Tuning an antibody Fv against a Halorubrum halobacterial output domain-containing protein

This site asks a binder to cover exposed leucine, proline, valine and alanine side chains that sit among acidic groups, an arginine and polar loop backbone. Burying the greasy parts is generally favorable, but any polar group stripped of water along the way needs a new partner. The target is a halobacterial output domain-containing protein from Halorubrum, and the binder is an antibody Fv. All structures and binding changes here are computational predictions, not observations.

Target sequence: MTDVDRVAVESSAERGREHRDTYDWTATSPSAGVVETVATATGRDPLALPQLYDSVETDALDSLVRASGCGLSVTFGFAGCEVTAESDGTVSVRPLGADDDAEP

Starting Fv: VH: EVQLQESGPSLVKPSQTLSLTCSVTGDSVTSNAWSWIRKFPGNKLEYMGYIKINGSTNYHPSLKSRISITRDTSKNQYYLQLNSVTTEDTATYYCARGTGDYWGQGTSVTVSS VL: DIVLTQSPATLSVTPGDSVSLSCRASQSVDSFLHWYQQKSHESPRLLIKYAKTLLSGIPSRFSGSGSGTDFTLSINSVETEDFGMYFCQQIWSDPLTFGGGTKLEIK

Predicted structure:
Amino acid sequence: MTDVDRVAVESSAERGREHRDTYDWTATSPSAGVVETVATATGRDPLALPQLYDSVETDALDSLVRASGCGLSVTFGFAGCEVTAESDGTVSVRPLGADDDAEP
Amino acid sequence: EVQLQESGPSLVKPSQTLSLTCSVTGDSVTSNAWSWIRKFPGNKLEYMGYIKINGSTNYHPSLKSRISITRDTSKNQYYLQLNSVTTEDTATYYCARGTGDYWGQGTSVTVSS
Amino acid sequence: DIVLTQSPATLSVTPGDSVSLSCRASQSVDSFLHWYQQKSHESPRLLIKYAKTLLSGIPSRFSGSGSGTDFTLSINSVETEDFGMYFCQQIWSDPLTFGGGTKLEIK
Repeated sequence: MTDVDRVAVESSAERGREHRDTYDWTATSPSAGVVETVATATGRDPLALPQLYDSVETDALDSLVRASGCGLSVTFGFAGCEVTAESDGTVSVRPLGADDDAEP
Repeated sequence: EVQLQESGPSLVKPSQTLSLTCSVTGDSVTSNAWSWIRKFPGNKLEYMGYIKINGSTNYHPSLKSRISITRDTSKNQYYLQLNSVTTEDTATYYCARGTGDYWGQGTSVTVSS
Repeated sequence: DIVLTQSPATLSVTPGDSVSLSCRASQSVDSFLHWYQQKSHESPRLLIKYAKTLLSGIPSRFSGSGSGTDFTLSINSVETEDFGMYFCQQIWSDPLTFGGGTKLEIK
């Protein structure tokens, strides 16, 4: 089984605050959990976010995260954030570089 | 807290343009998506369309030829224009944030000669 | 367009009863389904997002379940303030659509 330990998640100066939520993947799809967590983390309605399918194949994300049992995580960029969805139900969201160019 | 308020005429004649304003407080019209939703007699809801953060719009296909949603960032308002109205456009019109986590009070619009 | 069919159209109950309202989608909407309540002369109020997530301030007697095409809104022990219209909404794909609604009324 191929696992991607991680994309190098390094900040030269500082890290954005991470936001985390937990879901039951038998009740909520990984795609829905990702959108909900990012919407919460950014304070934006889902319609204010980019289309998720422009960042990841949603059927593949859902199938992979649901089918893995344990130990799988998928990390990708979405809505200006680094997003990690894990087979244990965790979604983690951290802004990517947005704090350098923060609007008032 | 986010608040939305609709304003505009309550009576419009057929073939005219319906123009409504939504005034927003507690959030910026450039920081989220903003929508217009209407409720027909008989309790049917229709999601008419929305304006995105970047100013682009998405409209219900049945309205695409006659609807326009715009915004004014200096007034923190966004607008609905619906051209060539008929009696079938009689409805209560709501402004709402995004999919609908905050709604205005609604404004009743009758299209009648 | 994704059609959402709500049933029953009207549900007459006595306060204290527990009820379930159905929403069925013409194709899968994953978990991208919201539930709204609208009382007479009021604006819709979002109750549940993403099929199951109860909004802050909504009484815990409300709950949602389902995924894909079949969704349920449940109210455990209906209270007098719960009477009104209930709508489901899919946010899976444009155009966003609402169900036809279920009227919850006093018996």

Numbering is sequential along each chain. In the starting model, the heavy chain covers target R44 and D45 in a loop, plus helical L47 and A48. The light chain reaches target P46 and L47, the helix carrying A32, V35 and E36, and the loop around S29. Each mutant is built on the running best and compared with it.

Mutant 1. With heavy-chain S31L and A33Y applied, predicted binding is sharply reduced. In CDR-H1, S31 only grazes target R44, while A33 nestles against target L47 and A48. The mutant cannot be placed reliably. A tyrosine ring may not fit where a methyl group sits, though the leucine could also be responsible. The starting design stays the running best.

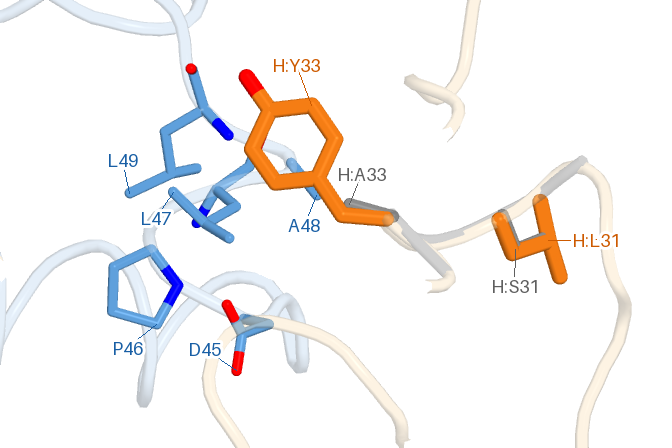
Heavy-chain S31L and A33Y overlaid on the earlier pose near target D45 to L49, with old side chains gray, new ones orange and target residues blue. Here and below, any dashes link polar atoms that lie close in one sampled model; the text counts only contacts that most of the models share.

Mutant 2. Modeling suggests that with heavy-chain G98N and light-chain S31G, the binder loses a great deal of affinity. G98 in CDR-H3 brushes target D45 and L47, and light-chain S31 in CDR-L1 hydrogen-bonds to the target S29 backbone. No trustworthy pose emerges. The asparagine may crowd its loop, and glycine has no hydroxyl for that bond, but the effects cannot be separated. Both are dropped.

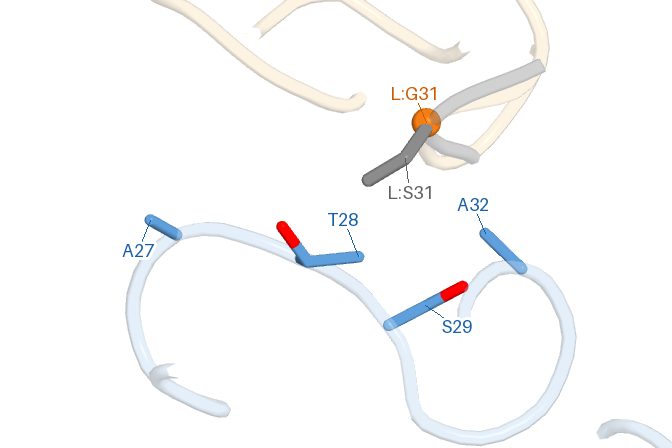
Light-chain S31G overlaid on the earlier pose beside target A27, T28, S29 and A32.

Mutant 3. Here's my read on heavy-chain I53R with light-chain D30G: probably a large loss in predicted affinity. I53 in CDR-H2 rests against target R44 and A48, and D30 in CDR-L1 hydrogen-bonds to target S29, albeit near the like charge of target D62. The mutant's placement is uncertain. Arginine would put a positive charge beside another, and glycine gives up the carboxylate, so either could hurt. Neither is kept.

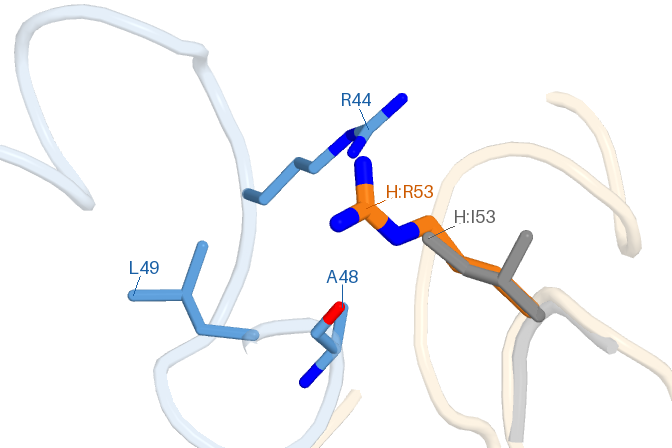
Heavy-chain I53R overlaid on the earlier pose near target R44, A48 and L49.

Mutant 4. Basically, light-chain L96V pushes predicted binding upward. This CDR-L3 position touches target L47 both as leucine and as valine, so the contacts don't explain the gain. Possibly the shorter, still hydrophobic side chain lets the target leucine settle more comfortably between the chains. This becomes the running best.

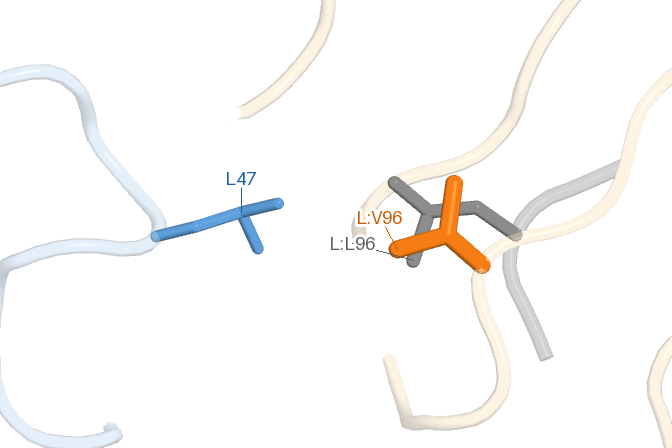
Light-chain L96V beside target L47.

Mutant 5. With heavy-chain N32Q and A33V applied, modeled binding is greatly reduced. In the running best, N32 of CDR-H1 hydrogen-bonds to the backbone of target G43 and D45 and leans on R44. Glutamine keeps only the G43 bond. V33 still meets target L47 and A48, but light-chain V96 loses L47. I suspect the extra bulk at one or both positions disturbs a close fit. Both are dropped.

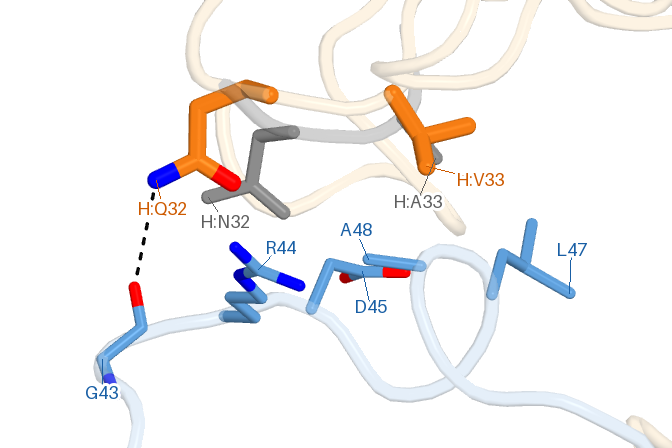
Heavy-chain N32Q and A33V with target G43, R44, D45, L47 and A48.

Mutant 6. Modeling suggests that with heavy-chain N32D, the binder loses affinity. Aspartate keeps the backbone bond to target D45 and lies against R44 and D45, while light-chain Y50 picks up target V35. The bond to target G43 goes, as expected if it relied on the amide's donor group. That may be a cost in this background, though it need not be the whole explanation. The running best keeps N32.

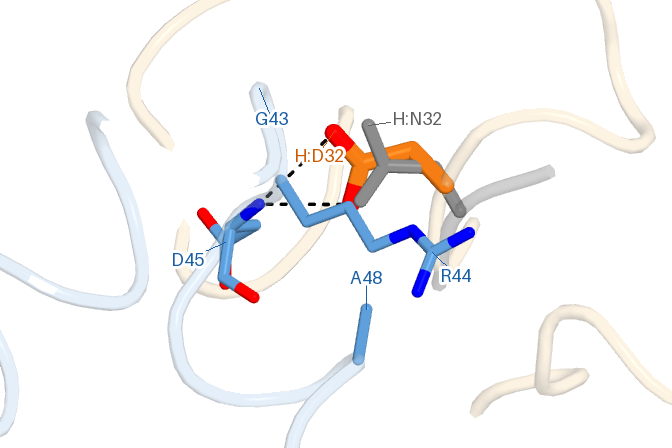
Heavy-chain N32D with target G43, R44, D45 and A48.

Mutant 7. Here's my read on heavy-chain N54D: probably no real difference in predicted affinity. This CDR-H2 position has no lasting contact with the target as either residue, which fits a neutral result. The running best is unchanged.

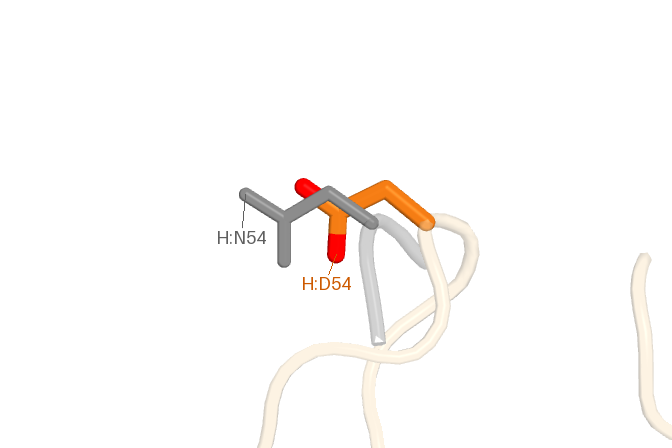
Heavy-chain N54D, with no target residue close enough to draw.

Mutant 8. Basically, heavy-chain Y50L with light-chain D30E pushes predicted binding far downward. Heavy-chain Y50 in CDR-H2 lies against target L47, and D30 bonds to target S29. The model finds no dependable arrangement for the mutant. Leucine may not replace the ring's broad surface, and the longer glutamate may miss S29 or approach target D62. Neither is carried forward.

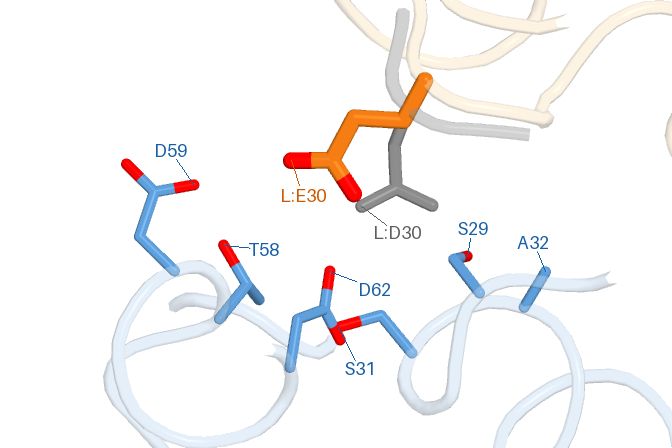
Light-chain D30E near target S29, S31, A32, D59 and D62.

Mutant 9. With heavy-chain N32L applied, binding is expected to be much weaker. Leucine is close to asparagine in size but cannot make its side-chain hydrogen bonds to the backbone of target G43 and D45, and no convincing pose results. Since this mutation stands alone, I infer that the position needs a polar group. It is dropped.

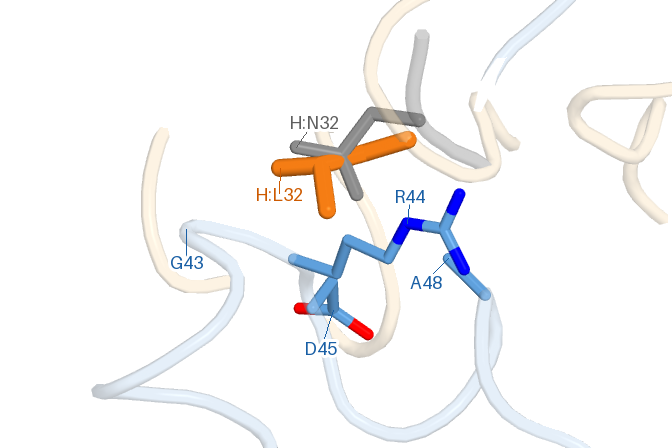
Heavy-chain N32L overlaid on the earlier pose with target G43, R44, D45 and A48.

Mutant 10. Modeling suggests that with heavy-chain N32D and N54D together, the binder gains affinity. D32 sits against target D45 and bonds to its backbone, giving up G43 and R44, while D54 still has no steady partner. Elsewhere, light-chain D30 adds a bond to the target S29 backbone and contact with A32, and light-chain Y50 reaches target P46, although light-chain F32 leaves target S31. Heavy-chain D101 and light-chain D30 no longer sit close to the like charges of target D45 and D62, respectively.

Separately, these mutations give a predicted loss and no change, so the gain belongs to the pair. Slight reseating that eases repulsion is plausible, but the contacts don't show why it takes both. This is the new running best, with light-chain V96 retained.

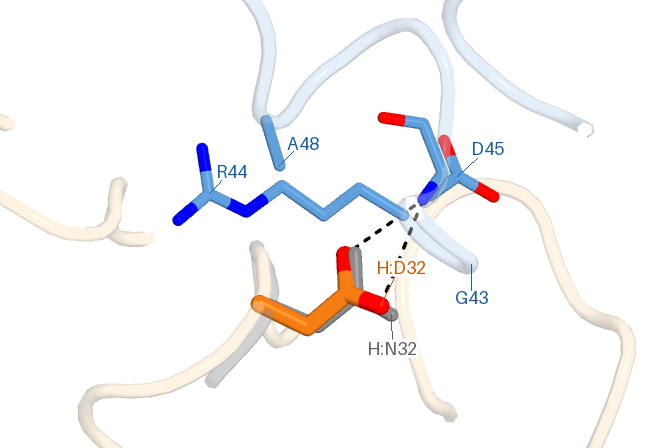
Heavy-chain N32D with target G43, R44, D45 and A48.

Mutant 11. Here's my read on heavy-chain G98F with light-chain Y50K: probably a major loss in predicted affinity. G98 skims target D45 and L47, while light-chain Y50 in CDR-L2 spans target E36 and P46. The mutant has no credible docking position. Phenylalanine may be too large for the glycine's place, and lysine, though suited to E36 in charge, has no ring to cover the proline. Both are dropped.

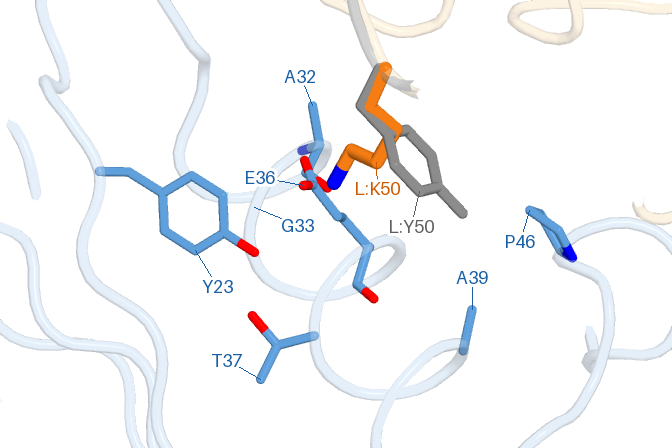
Light-chain Y50K overlaid on the earlier pose near target A32, E36, A39 and P46.

Mutant 12. Basically, heavy-chain G100P pushes predicted binding steeply downward. The CDR-H3 glycine only brushes target D45, and proline makes no steady contact. The pose moves: heavy-chain Y50 loses target L47, and heavy-chain T99 stops nestling against D45 and L47. Light-chain F32 regains target S31, but both like-charge pairings return. Proline restricts the backbone and removes its NH, which likely distorts the loop next to T99. The glycine stays.

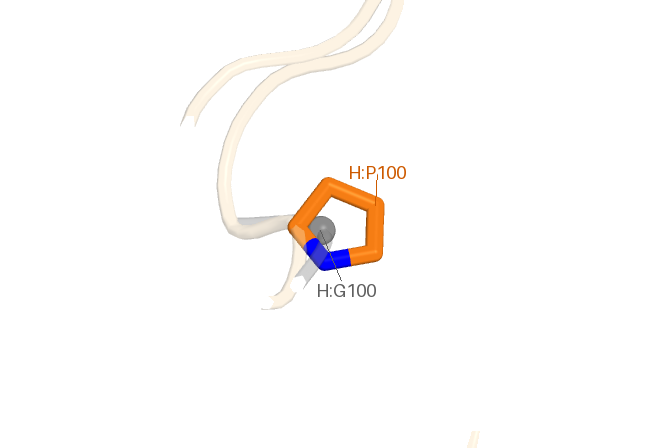
Heavy-chain G100P, with the old binder overlaid on the new pose and no target residue close enough to draw.

Mutant 13. With heavy-chain T99G and light-chain D30N applied, predicted binding is reduced. T99 in CDR-H3 bonds to target D45 through backbone and side chain and also touches L47, whereas glycine hardly reaches either. N30 bonds to target S29 and D62 but loses the aspartate's snug fit against T28, S29 and A32.

The binder shifts, taking heavy-chain Y47 and Y50 off target L47 and light-chain S67 off target A27, and bringing heavy-chain D101 near target D45. A salt bridge from light-chain K49 to target E36 evidently does not make up for it. I suspect the missing threonine, but it is never changed alone. Neither mutation is kept.

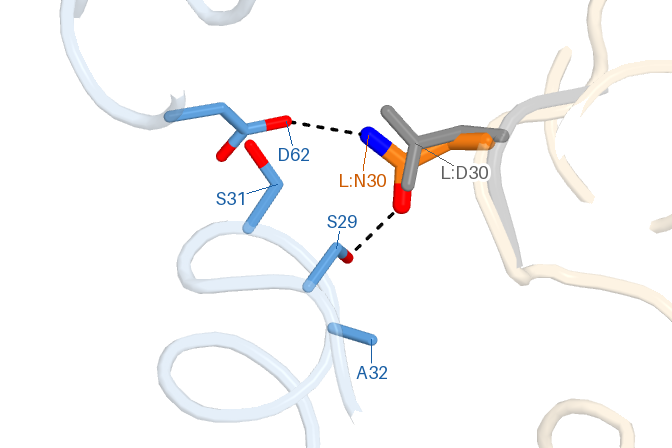
Light-chain D30N near target S29, S31, A32 and D62, with the old binder overlaid on the new pose.

Mutant 14. Modeling suggests that with heavy-chain R97L and light-chain D30Q, the binder loses much of its affinity. CDR-H3 position 97 is marginal to target D45 either way, and Q30 merely skims target S29, S31 and D62, without the aspartate's hydrogen bonds. Light-chain S67 loses target A27, and heavy-chain D101 again approaches target D45. Glutamine may be too long for this loop, and losing arginine may leave nearby acids less well balanced. Both are dropped.

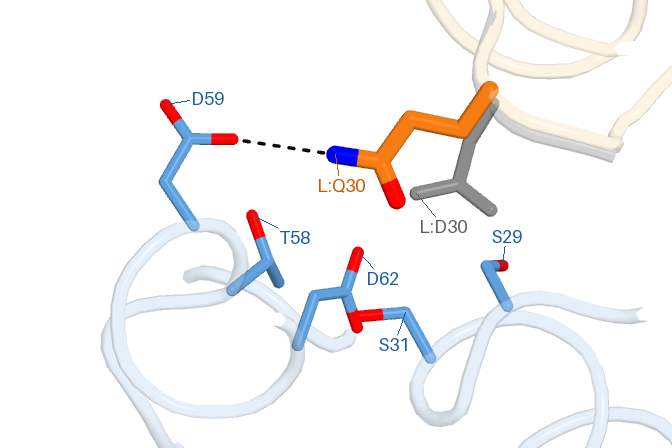
Light-chain D30Q near target S29, S31, D59 and D62, with the old binder overlaid on the new pose.

Mutant 15. Here's my read on light-chain Y50R: probably a large loss in predicted affinity. Arginine keeps contact with target E36 and adds a salt bridge to it, but gives up P46. Light-chain W92 gains target S31, while light-chain S67 loses target A27. An ion pair at a protein surface often earns little against the cost of shedding water, so the ring across E36 and P46 is likely worth more. The tyrosine stays.

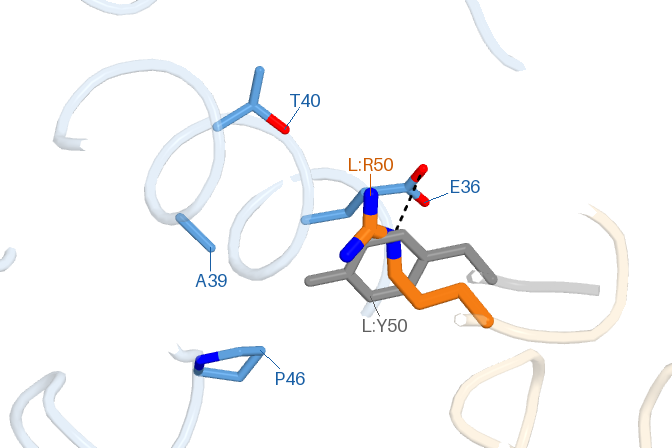
Light-chain Y50R with target E36, A39, T40 and P46.

Mutant 16. Basically, heavy-chain I53S pushes predicted binding a long way down. Isoleucine covers target R44 and A48, whereas serine holds no contact, and light-chain S67 also leaves target A27. This single mutation suggests the position needs nonpolar bulk, presumably against the alanine and the arginine's hydrocarbon stem. The isoleucine stays.

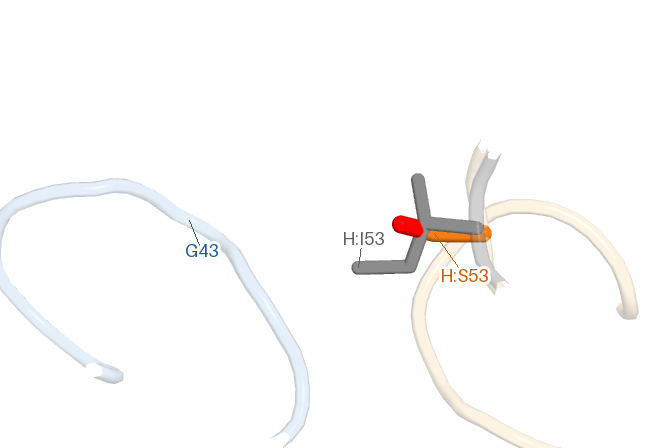
Heavy-chain I53S near target G43, with the old binder overlaid on the new pose.

Mutant 17. With heavy-chain N58Y and light-chain W92L applied, modeled binding is strongly reduced. CDR-H2 position 58 has no steady target contact before or after, and leucine loses only the light touch that W92 in CDR-L3 has on target S29 and A32. The contacts don't account for so large a drop, though either residue might support the loops around it. Neither mutation is kept.

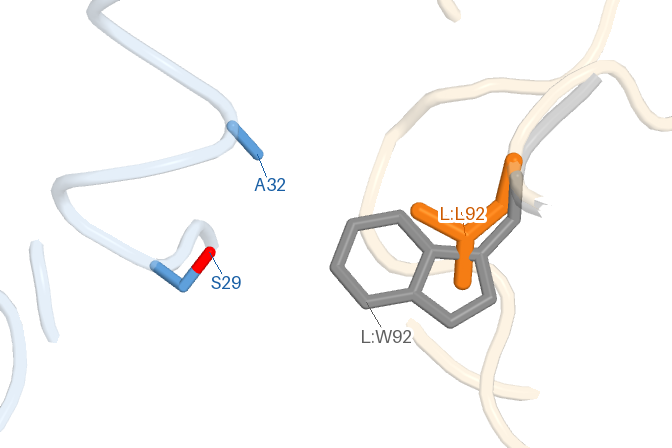
Light-chain W92L beside target S29 and A32.

The overall best is mutant 10, carrying light-chain L96V and heavy-chain N32D and N54D. It is predicted to bind far better than the starting design, with moderate confidence in the modeled interface.

Final Fv: VH: EVQLQESGPSLVKPSQTLSLTCSVTGDSVTSDAWSWIRKFPGNKLEYMGYIKIDGSTNYHPSLKSRISITRDTSKNQYYLQLNSVTTEDTATYYCARGTGDYWGQGTSVTVSS VL: DIVLTQSPATLSVTPGDSVSLSCRASQSVDSFLHWYQQKSHESPRLLIKYAKTLLSGIPSRFSGSGSGTDFTLSINSVETEDFGMYFCQQIWSDPVTFGGGTKLEIK

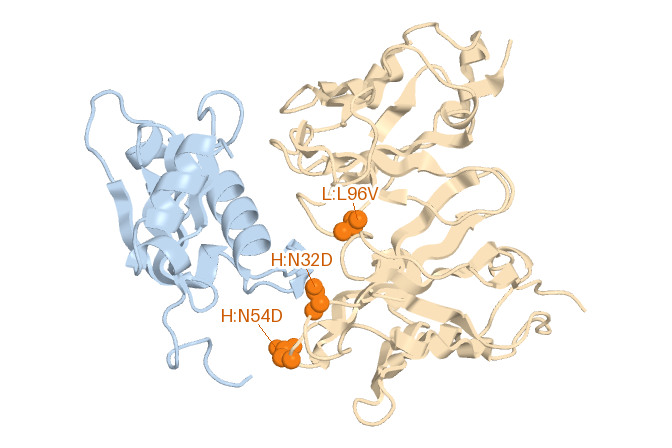
The whole final complex, with the target pale blue, the binder pale orange and side chains that differ from the start as orange spheres.

So what does this target want? The predictions favor a close hydrophobic fit around target L47, supplied by heavy-chain A33, Y47, Y50 and T99 and light-chain V96, where valine beats leucine. Nearby, they favor nonpolar bulk at heavy-chain 53 against target R44 and A48, and tyrosine at light-chain 50 across target E36 and P46. Light-chain I91 also covers target P46, and light-chain F32 covers target A32 and V35.

The favored polar contacts come from short side chains. Heavy-chain T99 bonds to target D45, and heavy-chain 32 bonds to its backbone, with aspartate preferred over asparagine only alongside heavy-chain D54. Light-chain D30 holds target S29, although every replacement there comes with a second mutation.

The predictions argue against leucine at heavy-chain 32, serine at heavy-chain 53, proline at heavy-chain 100, and trading the light-chain Y50 ring for a salt bridge. Less certainly, they discourage enlarging heavy-chain A33 or G98, or letting binder acids settle beside target D45 and D62 in the way heavy-chain D101 and light-chain D30 do at the start.